Target, a gamma-glutamylcyclotransferase AIG2-like domain-containing protein (possibly one domain of it): MLSLFVYGTLGPNRPNAHILENMGGTWATAYVHSELHAKGWGAALGFPGILLNENASTVQGFVFFSENLAQHWTMLDEFEGEGYVRSPVQATLIETGECINTWIYSLK

Starting nanobody: QWQLVESGGGLVQAGGSLRLSCTASGFEFRRYLLGWYRQTAGNEREWVALISYKGSAIYADSVKGRFTISRDNAKNTVYLQMNSLKPEDTAVYYCTALPSLFEYDDSPQYWGQGTPVTVSS

Predicted starting complex, target first:
């Protein structure tokens, strides 16, 4: 599966979007079911982010689709930070209603 | 109280080099990703380089091969070595620290005041 859900500064028109866009790929708006821990500490490690929870409300973001993600996962994993993990997640594409399996970097 | 201080900017001729430094006080860099961004008048802030807490680095295409980011956690300092400078590198350079590239916050958590760099032709 060659896609990644993002919910922060890696998104389109955001400060770090070029990190992904330089790989070549496309965006779609989407949401996942999760708890959003915004600025401030929601976990023992004190990091902001998403904590996955199928029973929670939705967090809107974007899915980045790229065939070149396969050769960049190791680099991206190094930039996830100490309190984060790459996890599988189901995302719903907003324009189509399609459910897909993708990756997300979420709080441990 | 957390603070980031950039230094090392100045006036340099095209083809020259500068080394920027950014030192933190009030917190320790070792748990953070560190980055350099730049801004020209009337434009949005632009990503230049990021370095992971493990020392791996990524660069904007416009500076790749010319700029090198490095970190010294013992000195609480991040560096940007800028070589083969061009007039289009003229900007105010800002350092930043963030806990993760994948965090929700739409900007890096900590910014410095900036250090101006002018590259003359």
């Amino acid at each position: 599966m060659l896609s990644l859900f993002v919910y922060g500064t890696l998104g389109p028109n955001r400060p770090n979007a070029h990190i992904l866009e330089n790989m070549g790929g496309t965006w779609a708006t989407a949401y996942v079911h999760s708890e959003l821990h915004a600025k401030g500490w929601g976990a023992a490690l004190g990091f902001p982010g998403i904590l996955l929870n199928e029973n929670a409300s939705t967090v809107q973001g974007f899915v980045f689709f790229s065939e070149n993600l396969a050769q960049h996962w190791t680099m991206l994993d190094e930039f996830e930070g100490e309190g984060y993990v790459r996890s599988p997640v189901q995302a719903t594409l907003i324009e189509t209603g399609e459910c897909i399996n993708t990756w997300i970097y979420s709080l441990k | 109280q957390w603070q980031l201080v950039e230094s090392g900017g100045g006036l340099v001729q095209a083809g020259g080099s500068l080394r920027l430094s950014c030192t933190a006080s009030g917190f320790e860099f070792r748990r953070y990703l560190l980055g350099w961004y730049r801004q020209t008048a009337g434009n949005e802030r632009e990503w230049v380089a990021l370095i992971s807490y493990k020392g791996s680095a990524i660069y904007a295409d416009s500076v790749k091969g010319r700029f090198t980011i490095s970190r010294d956690n013992a000195k609480n300092t991040v560096y940007l070595q800028m070589n083969s400078l061009k007039p289009e590198d003229t900007a105010v350079y800002y350092c930043t620290a963030l806990p993760s590239l994948f965090e929700y916050d739409d900007s890096p958590q900590y910014w410095g005041q900036g250090t101006p760099v002018t590259v003359s032709s």

The site combines helical target residues, including Ile19, Met75, Phe79 and Glu80, with loop residues such as Tyr7 to Leu10 and Pro48, and the strand residues Tyr84 and Tyr105. The binder starts with CDR2 against the helices and CDR3 reaching across to the loops and strands. Numbering is sequential along each chain and follows no antibody scheme. All structures and outcomes are computed, not measured.

Step 1 is p.Ser56Met/p.Ile58Tyr/p.Tyr104Glu. In CDR2, Ser56 hydrogen-bonds to target Glu78 and Ile58 rests on target Ile19, Met75 and Phe79; CDR3 Tyr104 lies against target Tyr7 and Leu36. Compared with the baseline, meaning the best design so far, this set is predicted to reduce affinity greatly. No reliable pose emerges, so any blame on the two altered hydrophobic contacts is tentative.

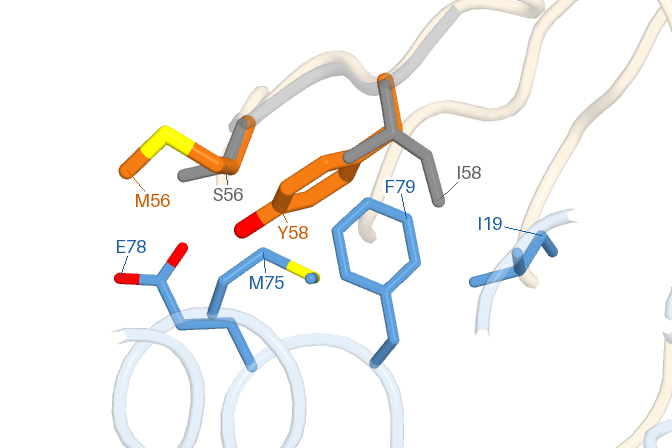
p.Ile58Tyr/p.Ser56Met laid onto the earlier pose near target Ile19, Met75, Glu78 and Phe79, with old side chains gray, new ones orange and target residues blue. The close-ups each come from a single predicted structure, whose polar contacts are dashed; the text goes by what most predictions agree on, which may be fewer bonds.

Step 2 is p.Tyr53Arg/p.Ile58Phe/p.Phe102Gln. Besides Ile58, it replaces CDR2 Tyr53, which touches target Gly81, and CDR3 Phe102, which nestles among target Leu10, Leu76, Phe79, Glu80 and Tyr105. The variant shows reduced predicted binding and cannot be placed with confidence. Losing the well-surrounded Phe102 ring is a plausible cause, though not an isolated one.

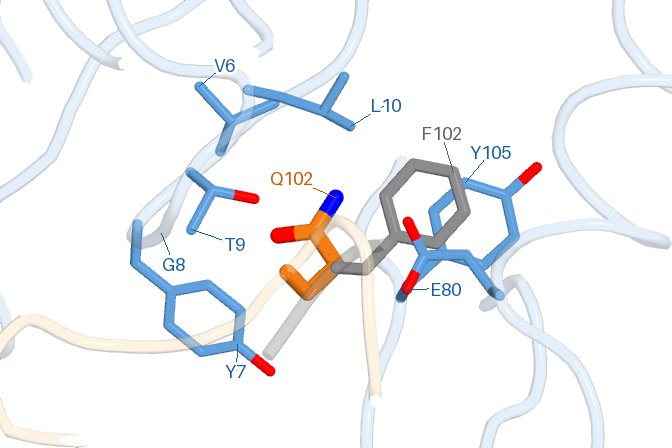
p.Phe102Gln near target Tyr7, Leu10, Glu80 and Tyr105.

Step 3 is p.Leu33Asp/p.Leu101Ile/p.Glu103Tyr/p.Pro108Asp. CDR1 Leu33 touches target Phe79. In CDR3, Leu101 contacts target Leu10, Asn16, Ile19 and Phe79, Glu103 only grazes the site, and Pro108 has no steady partner. With these substitutions predicted affinity rises, and the variant becomes the baseline.

The pose shifts: Ile101 lies on target Phe79 and Glu80 and hydrogen-bonds through its backbone to target Thr9 and Glu80, while Tyr103 meets target Pro48. Asp108 remains unengaged, Asp33 sits near the like charge of target Glu80, and binder Arg31 loses its salt bridge to target Glu82. The reseated CDR3 may outweigh these costs, but no single substitution can take the credit.

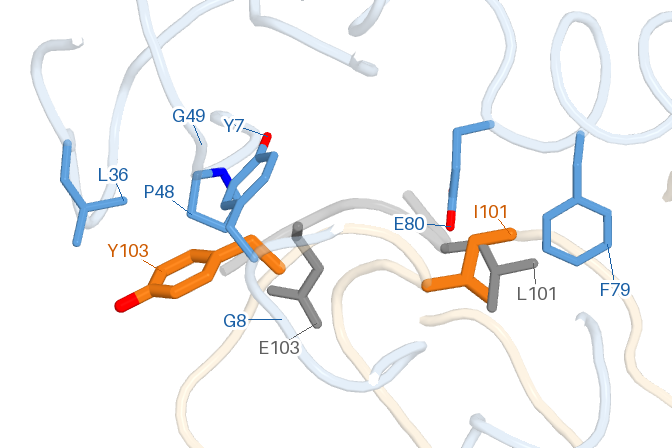
p.Leu101Ile/p.Glu103Tyr near target Tyr7, Pro48, Phe79 and Glu80.

Step 4 is p.Ser56Leu, at a serine that now only brushes target Glu78 and Phe79. It is expected to leave binding about as is, and the baseline stays. Leucine settles against both residues, suggesting that extra contact here is worth little.

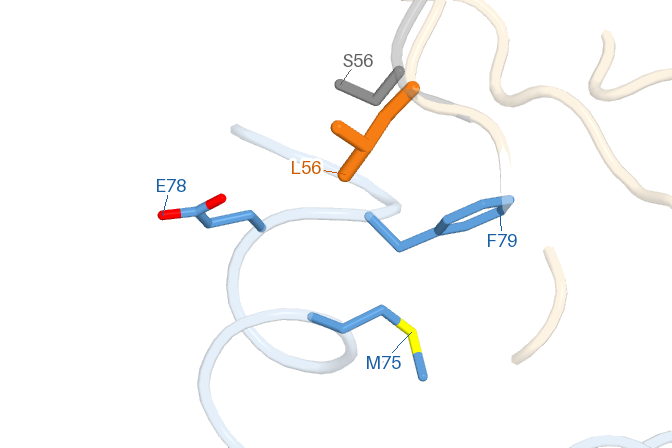
p.Ser56Leu near target Met75, Glu78 and Phe79.

Step 5 is p.Arg31Tyr/p.Ser52Val/p.Ile58Trp/p.Tyr103Ser. CDR1 Arg31 touches target Leu45, CDR2 Ser52 hydrogen-bonds to the target Phe79 backbone, Ile58 covers the helical patch, and Tyr103 meets target Pro48. The model expects binding to fall sharply. There is no dependable pose, but bulkier residues at 52 and 58 may crowd target Phe79.

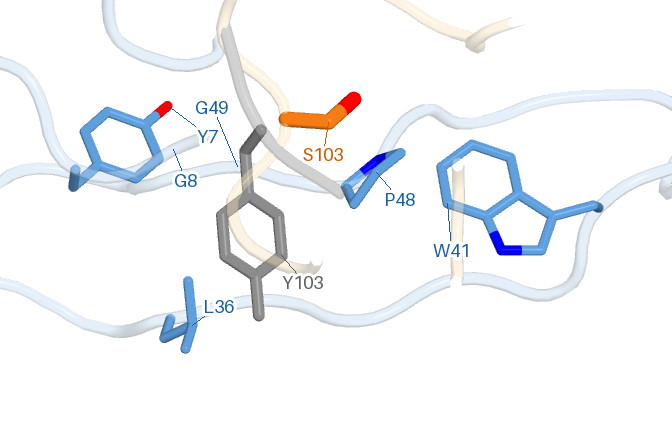
p.Tyr103Ser near target Tyr7, Leu36, Trp41 and Pro48.

Step 6 is p.Phe102Tyr, at a ring now surrounded by target Leu10, Glu80, Tyr84 and Tyr105. The computed outcome is no real change in binding, so phenylalanine stays. Tyrosine keeps those contacts and hydrogen-bonds to the target Leu76 backbone, while binder Gln109 leaves target Pro15. The ring seems to matter more than the hydroxyl.

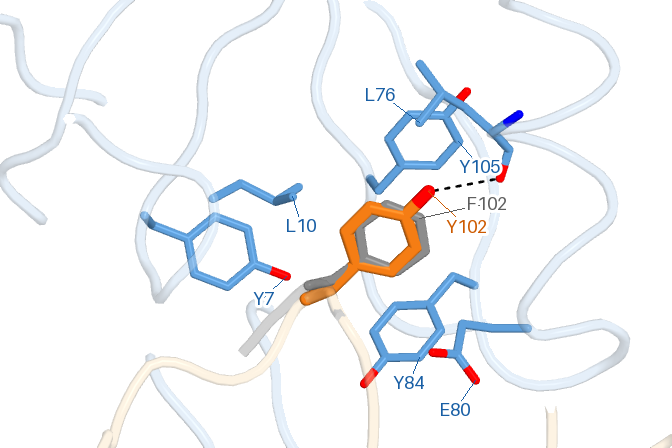
p.Phe102Tyr near target Leu10, Leu76, Glu80, Tyr84 and Tyr105.

Step 7 is p.Ile101Tyr, where isoleucine lies against target Phe79 and Glu80. Compared with the baseline, it is predicted to reduce affinity greatly. No trustworthy pose results; the ring may be too large to let this stretch of backbone bond to the target.

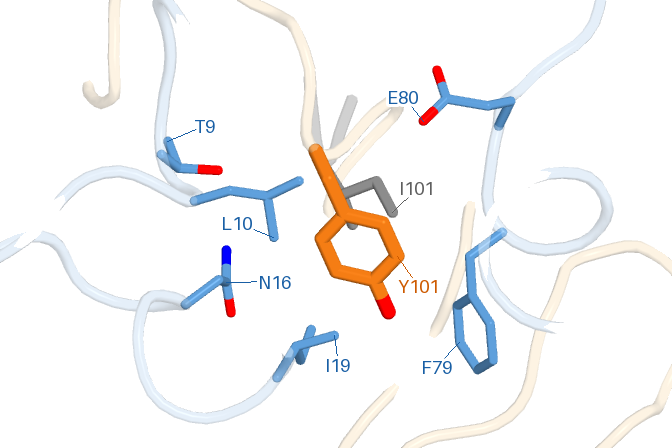
p.Ile101Tyr near target Thr9, Ile19, Phe79 and Glu80.

Step 8 is p.Asp33Lys/p.Leu50Met/p.Lys54Arg/p.Asp106Tyr. Asp33 is near target Glu80, CDR2 Leu50 touches target Ile19 and Phe79, Lys54 touches target Gly81, and CDR3 Asp106 forms a salt bridge with target Arg14. The variant shows reduced binding in the model. Lys33 bonds to the target Glu80 backbone, Met50 keeps leucine's partners and Arg54 reaches target Glu78, but Tyr106 finds no steady contact. The lost salt bridge may cost more than relieving the repulsion gains.

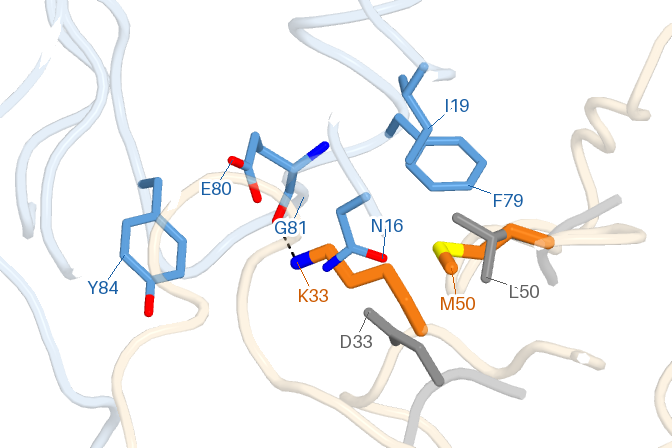
p.Asp33Lys/p.Leu50Met near target Ile19, Phe79 and Glu80.

Step 9 is p.Ser52Trp, replacing the serine that touches target Phe79 and bonds to its backbone. With this substitution, predicted affinity falls steeply. The complex cannot be modelled confidently, probably because an indole does not fit so close an approach.

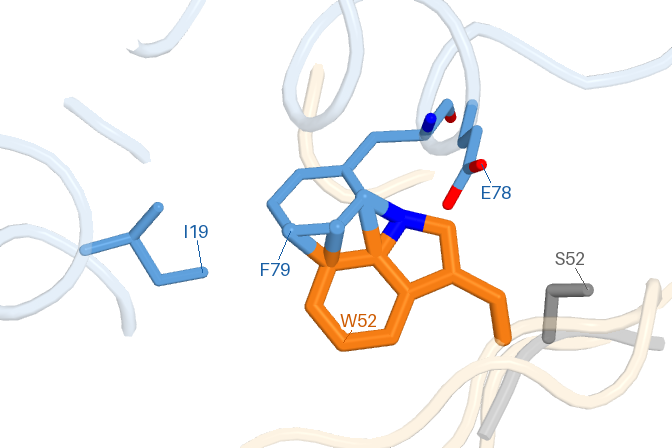
p.Ser52Trp near target Ile19, Glu78 and Phe79.

Step 10 is p.Leu50Tyr, at the leucine on target Ile19 and Phe79. It is expected to weaken binding. Tyrosine keeps both partners and adds a hydrogen bond to target Asn16, but binder Ile101 no longer packs against target Glu80. The larger ring may nudge CDR3 out of place.

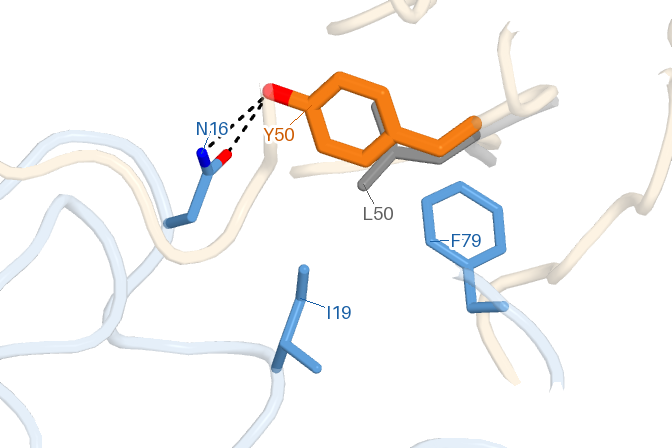
p.Leu50Tyr near target Asn16, Ile19 and Phe79.

Step 11 is p.Tyr53Asn/p.Ile58Arg/p.Leu98Tyr/p.Pro99Ala. Tyr53 touches target Phe47 and bonds to the target Glu80 backbone, Ile58 covers the helical patch, and CDR3 Leu98 and Pro99 make little contact. The model expects binding to fall. Tyr98 gains target Thr9, Pro15 and Asn16, and Ala99 gains target Pro48, but Asn53 and Arg58 scarcely reach the target. New CDR3 contacts apparently cannot make up for a loosened CDR2.

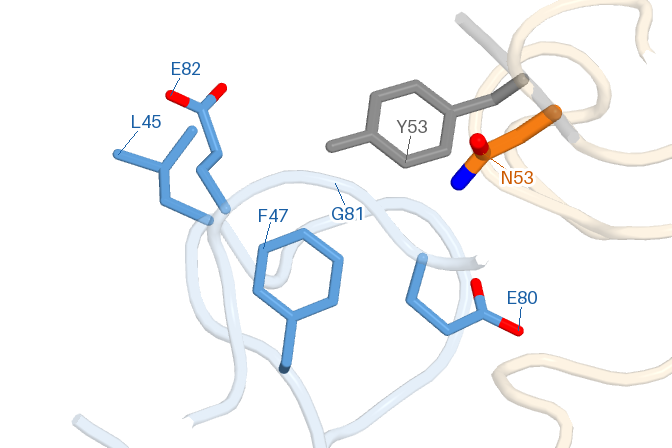
p.Tyr53Asn near target Phe47, Glu80 and Glu82.

Step 12 is p.Leu50Phe/p.Ser56Leu/p.Pro99Phe/p.Gln109Leu. Leu50 rests on target Ile19 and Phe79, and CDR3 Gln109 on target Pro15, while Ser56 and Pro99 are largely free. The predicted outcome is a loss of binding. All the new side chains find contacts, including Phe99 with target Phe47 and Tyr84, but the pose shifts and framework Trp47 leaves target Ile19. As in step 10, a ring at 50 may be partly responsible.

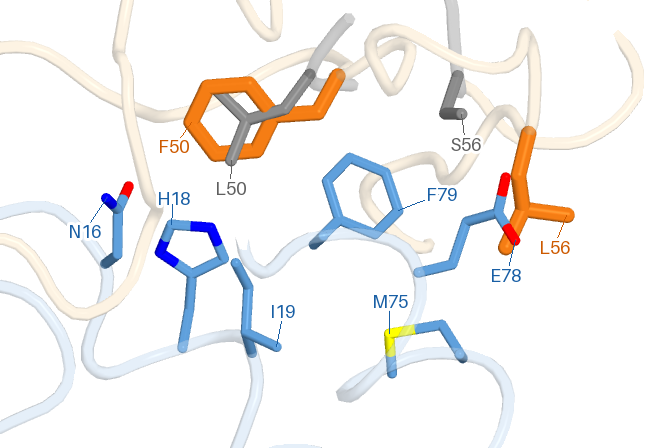
p.Leu50Phe/p.Ser56Leu near target Asn16, Ile19, Met75, Glu78 and Phe79.

Step 13 is p.Arg31Gly/p.Ser52Gly/p.Tyr53Gly/p.Ser100Ala. Arg31 touches target Leu45, Ser52 and Tyr53 bond to the target backbone at Phe79 and Glu80, and CDR3 Ser100 bonds to target Tyr84. Against the baseline, this set is predicted to reduce affinity greatly. Ala100 still touches target Tyr84 without the hydrogen bond, and the glycines make almost no contact. Lost bonds and floppier loops could both contribute.

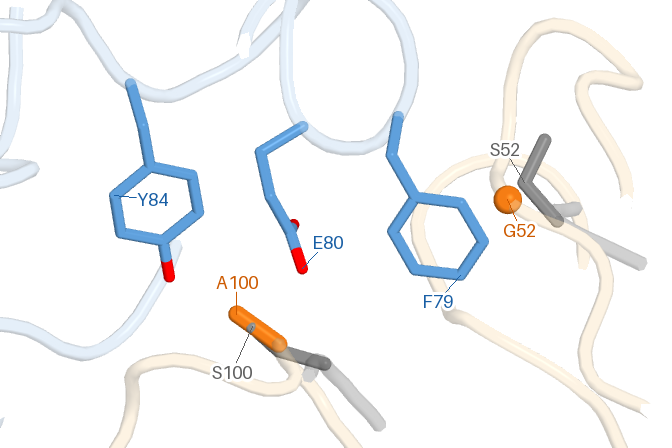
p.Ser100Ala/p.Ser52Gly near target Phe79, Glu80 and Tyr84.

Step 14 is p.Tyr103Val, removing the ring that lies on target Pro48 in the step 3 baseline. The variant shows greatly improved predicted binding and becomes the baseline. Val103 sits against target Thr9 and pairs with it backbone to backbone. Next door, the Phe102 backbone bonds to target Tyr7 and Tyr104 reaches target Ala38. Shedding the ring probably lets CDR3 lie closer along this target loop.

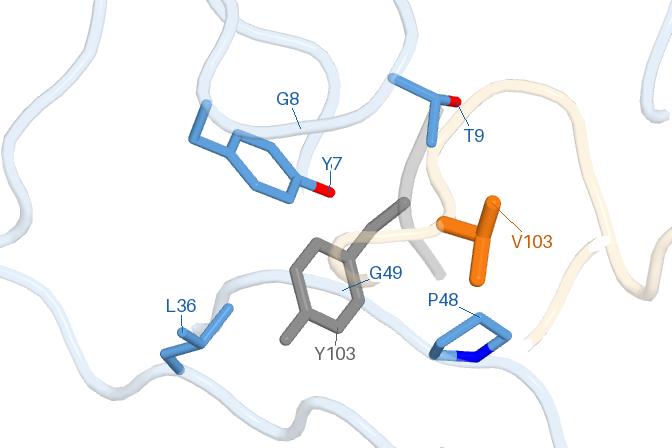
p.Tyr103Val near target Tyr7, Gly8, Thr9 and Pro48.

Step 15 is p.Asp33Asn/p.Val103Leu/p.Tyr104Leu. Asp33 remains near target Glu80, Val103 pairs with target Thr9, and Tyr104 covers target Tyr7, Leu36 and Ala38. With the binder so modified, computed affinity falls sharply. Asn33 bonds to the target Phe79 backbone, but both leucines merely skim the surface. The likely cost is the lost backbone pairing and aromatic packing, though their shares cannot be separated.

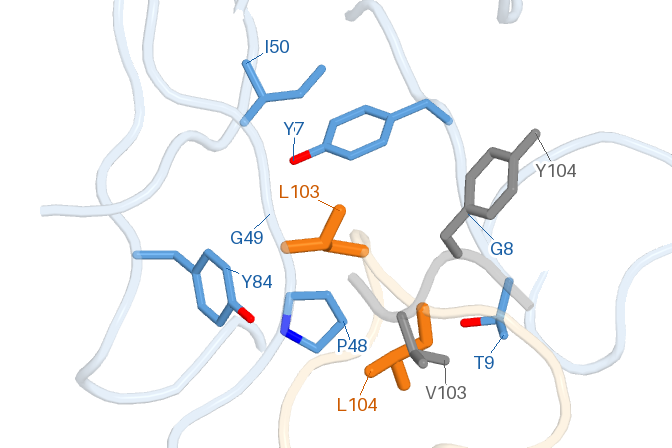
p.Tyr104Leu/p.Val103Leu near target Tyr7, Gly8, Thr9 and Pro48.

Step 16 is p.Arg30Ser/p.Tyr53Arg/p.Val103Gln. CDR1 Arg30 has no steady partner, Tyr53 touches target Phe47 and bonds to the target Glu80 backbone, and Val103 pairs with target Thr9. The set is expected to improve binding and is carried forward. Arg53 stays on target Phe47 and forms a salt bridge with target Glu82, Gln103 keeps the backbone pairing, and Ser30 stays free. Although binder Ser52 loses its hydrogen bond, the new charge pair may explain the gain; no variant tests it alone.

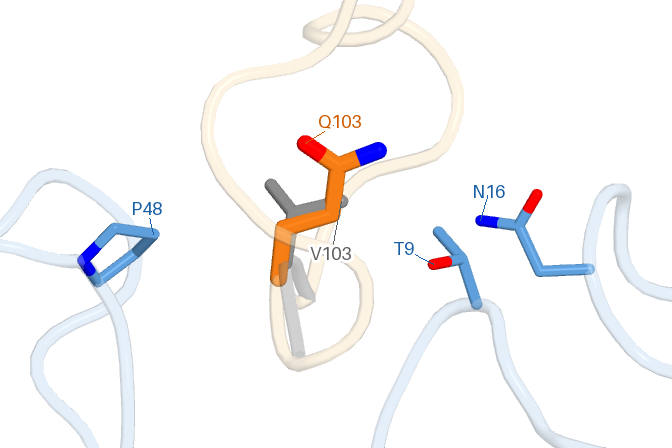
p.Val103Gln near target Thr9, Asn16 and Pro48.

The best design comes from steps 3, 14 and 16 and is predicted to bind far better than the start: QWQLVESGGGLVQAGGSLRLSCTASGFEFSRYDLGWYRQTAGNEREWVALISRKGSAIYADSVKGRFTISRDNAKNTVYLQMNSLKPEDTAVYYCTALPSIFQYDDSDQYWGQGTPVTVSS

It carries p.Arg30Ser/p.Leu33Asp/p.Tyr53Arg/p.Leu101Ile/p.Glu103Gln/p.Pro108Asp, and its interface is modelled with confidence.

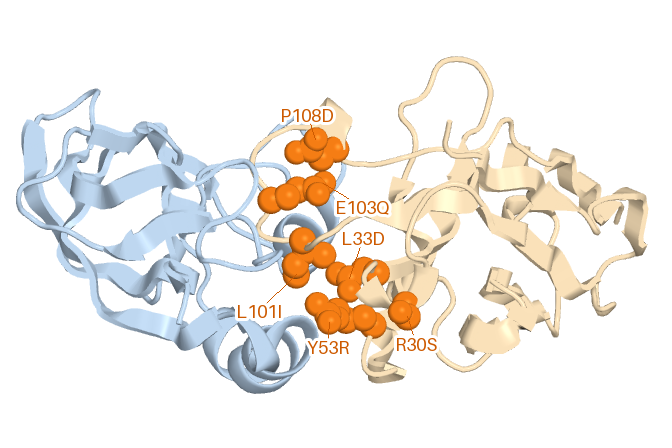
The whole final complex, with the target pale blue, the binder pale orange and side chains that differ from the start as orange spheres.

The predictions favor a CDR3 whose backbone hydrogen-bonds to target Tyr7, Thr9 and Glu80. That goes with isoleucine at binder position 101, phenylalanine or tyrosine at 102, valine or glutamine at 103, and tyrosine at 104. On the hydrophobic patch around target Ile19 and Phe79, they favor aliphatic Leu50 and Ile58 with a small Ser52, supported by framework Trp47. Complementary charges complete the modelled interface: binder Arg53 with target Glu82, binder Asp106 with target Arg14, and binder Asp105 and Asp108 with target Lys39. Position 56 accepts serine or leucine.

The predictions argue against large rings at binder positions 50, 52, 101 and 103, even where they add contacts. Less certainly, since these were changed only in combination, they also disfavor aromatic or charged replacements for Ile58, removing the rings at 102 and 104, and giving up the acid at 106.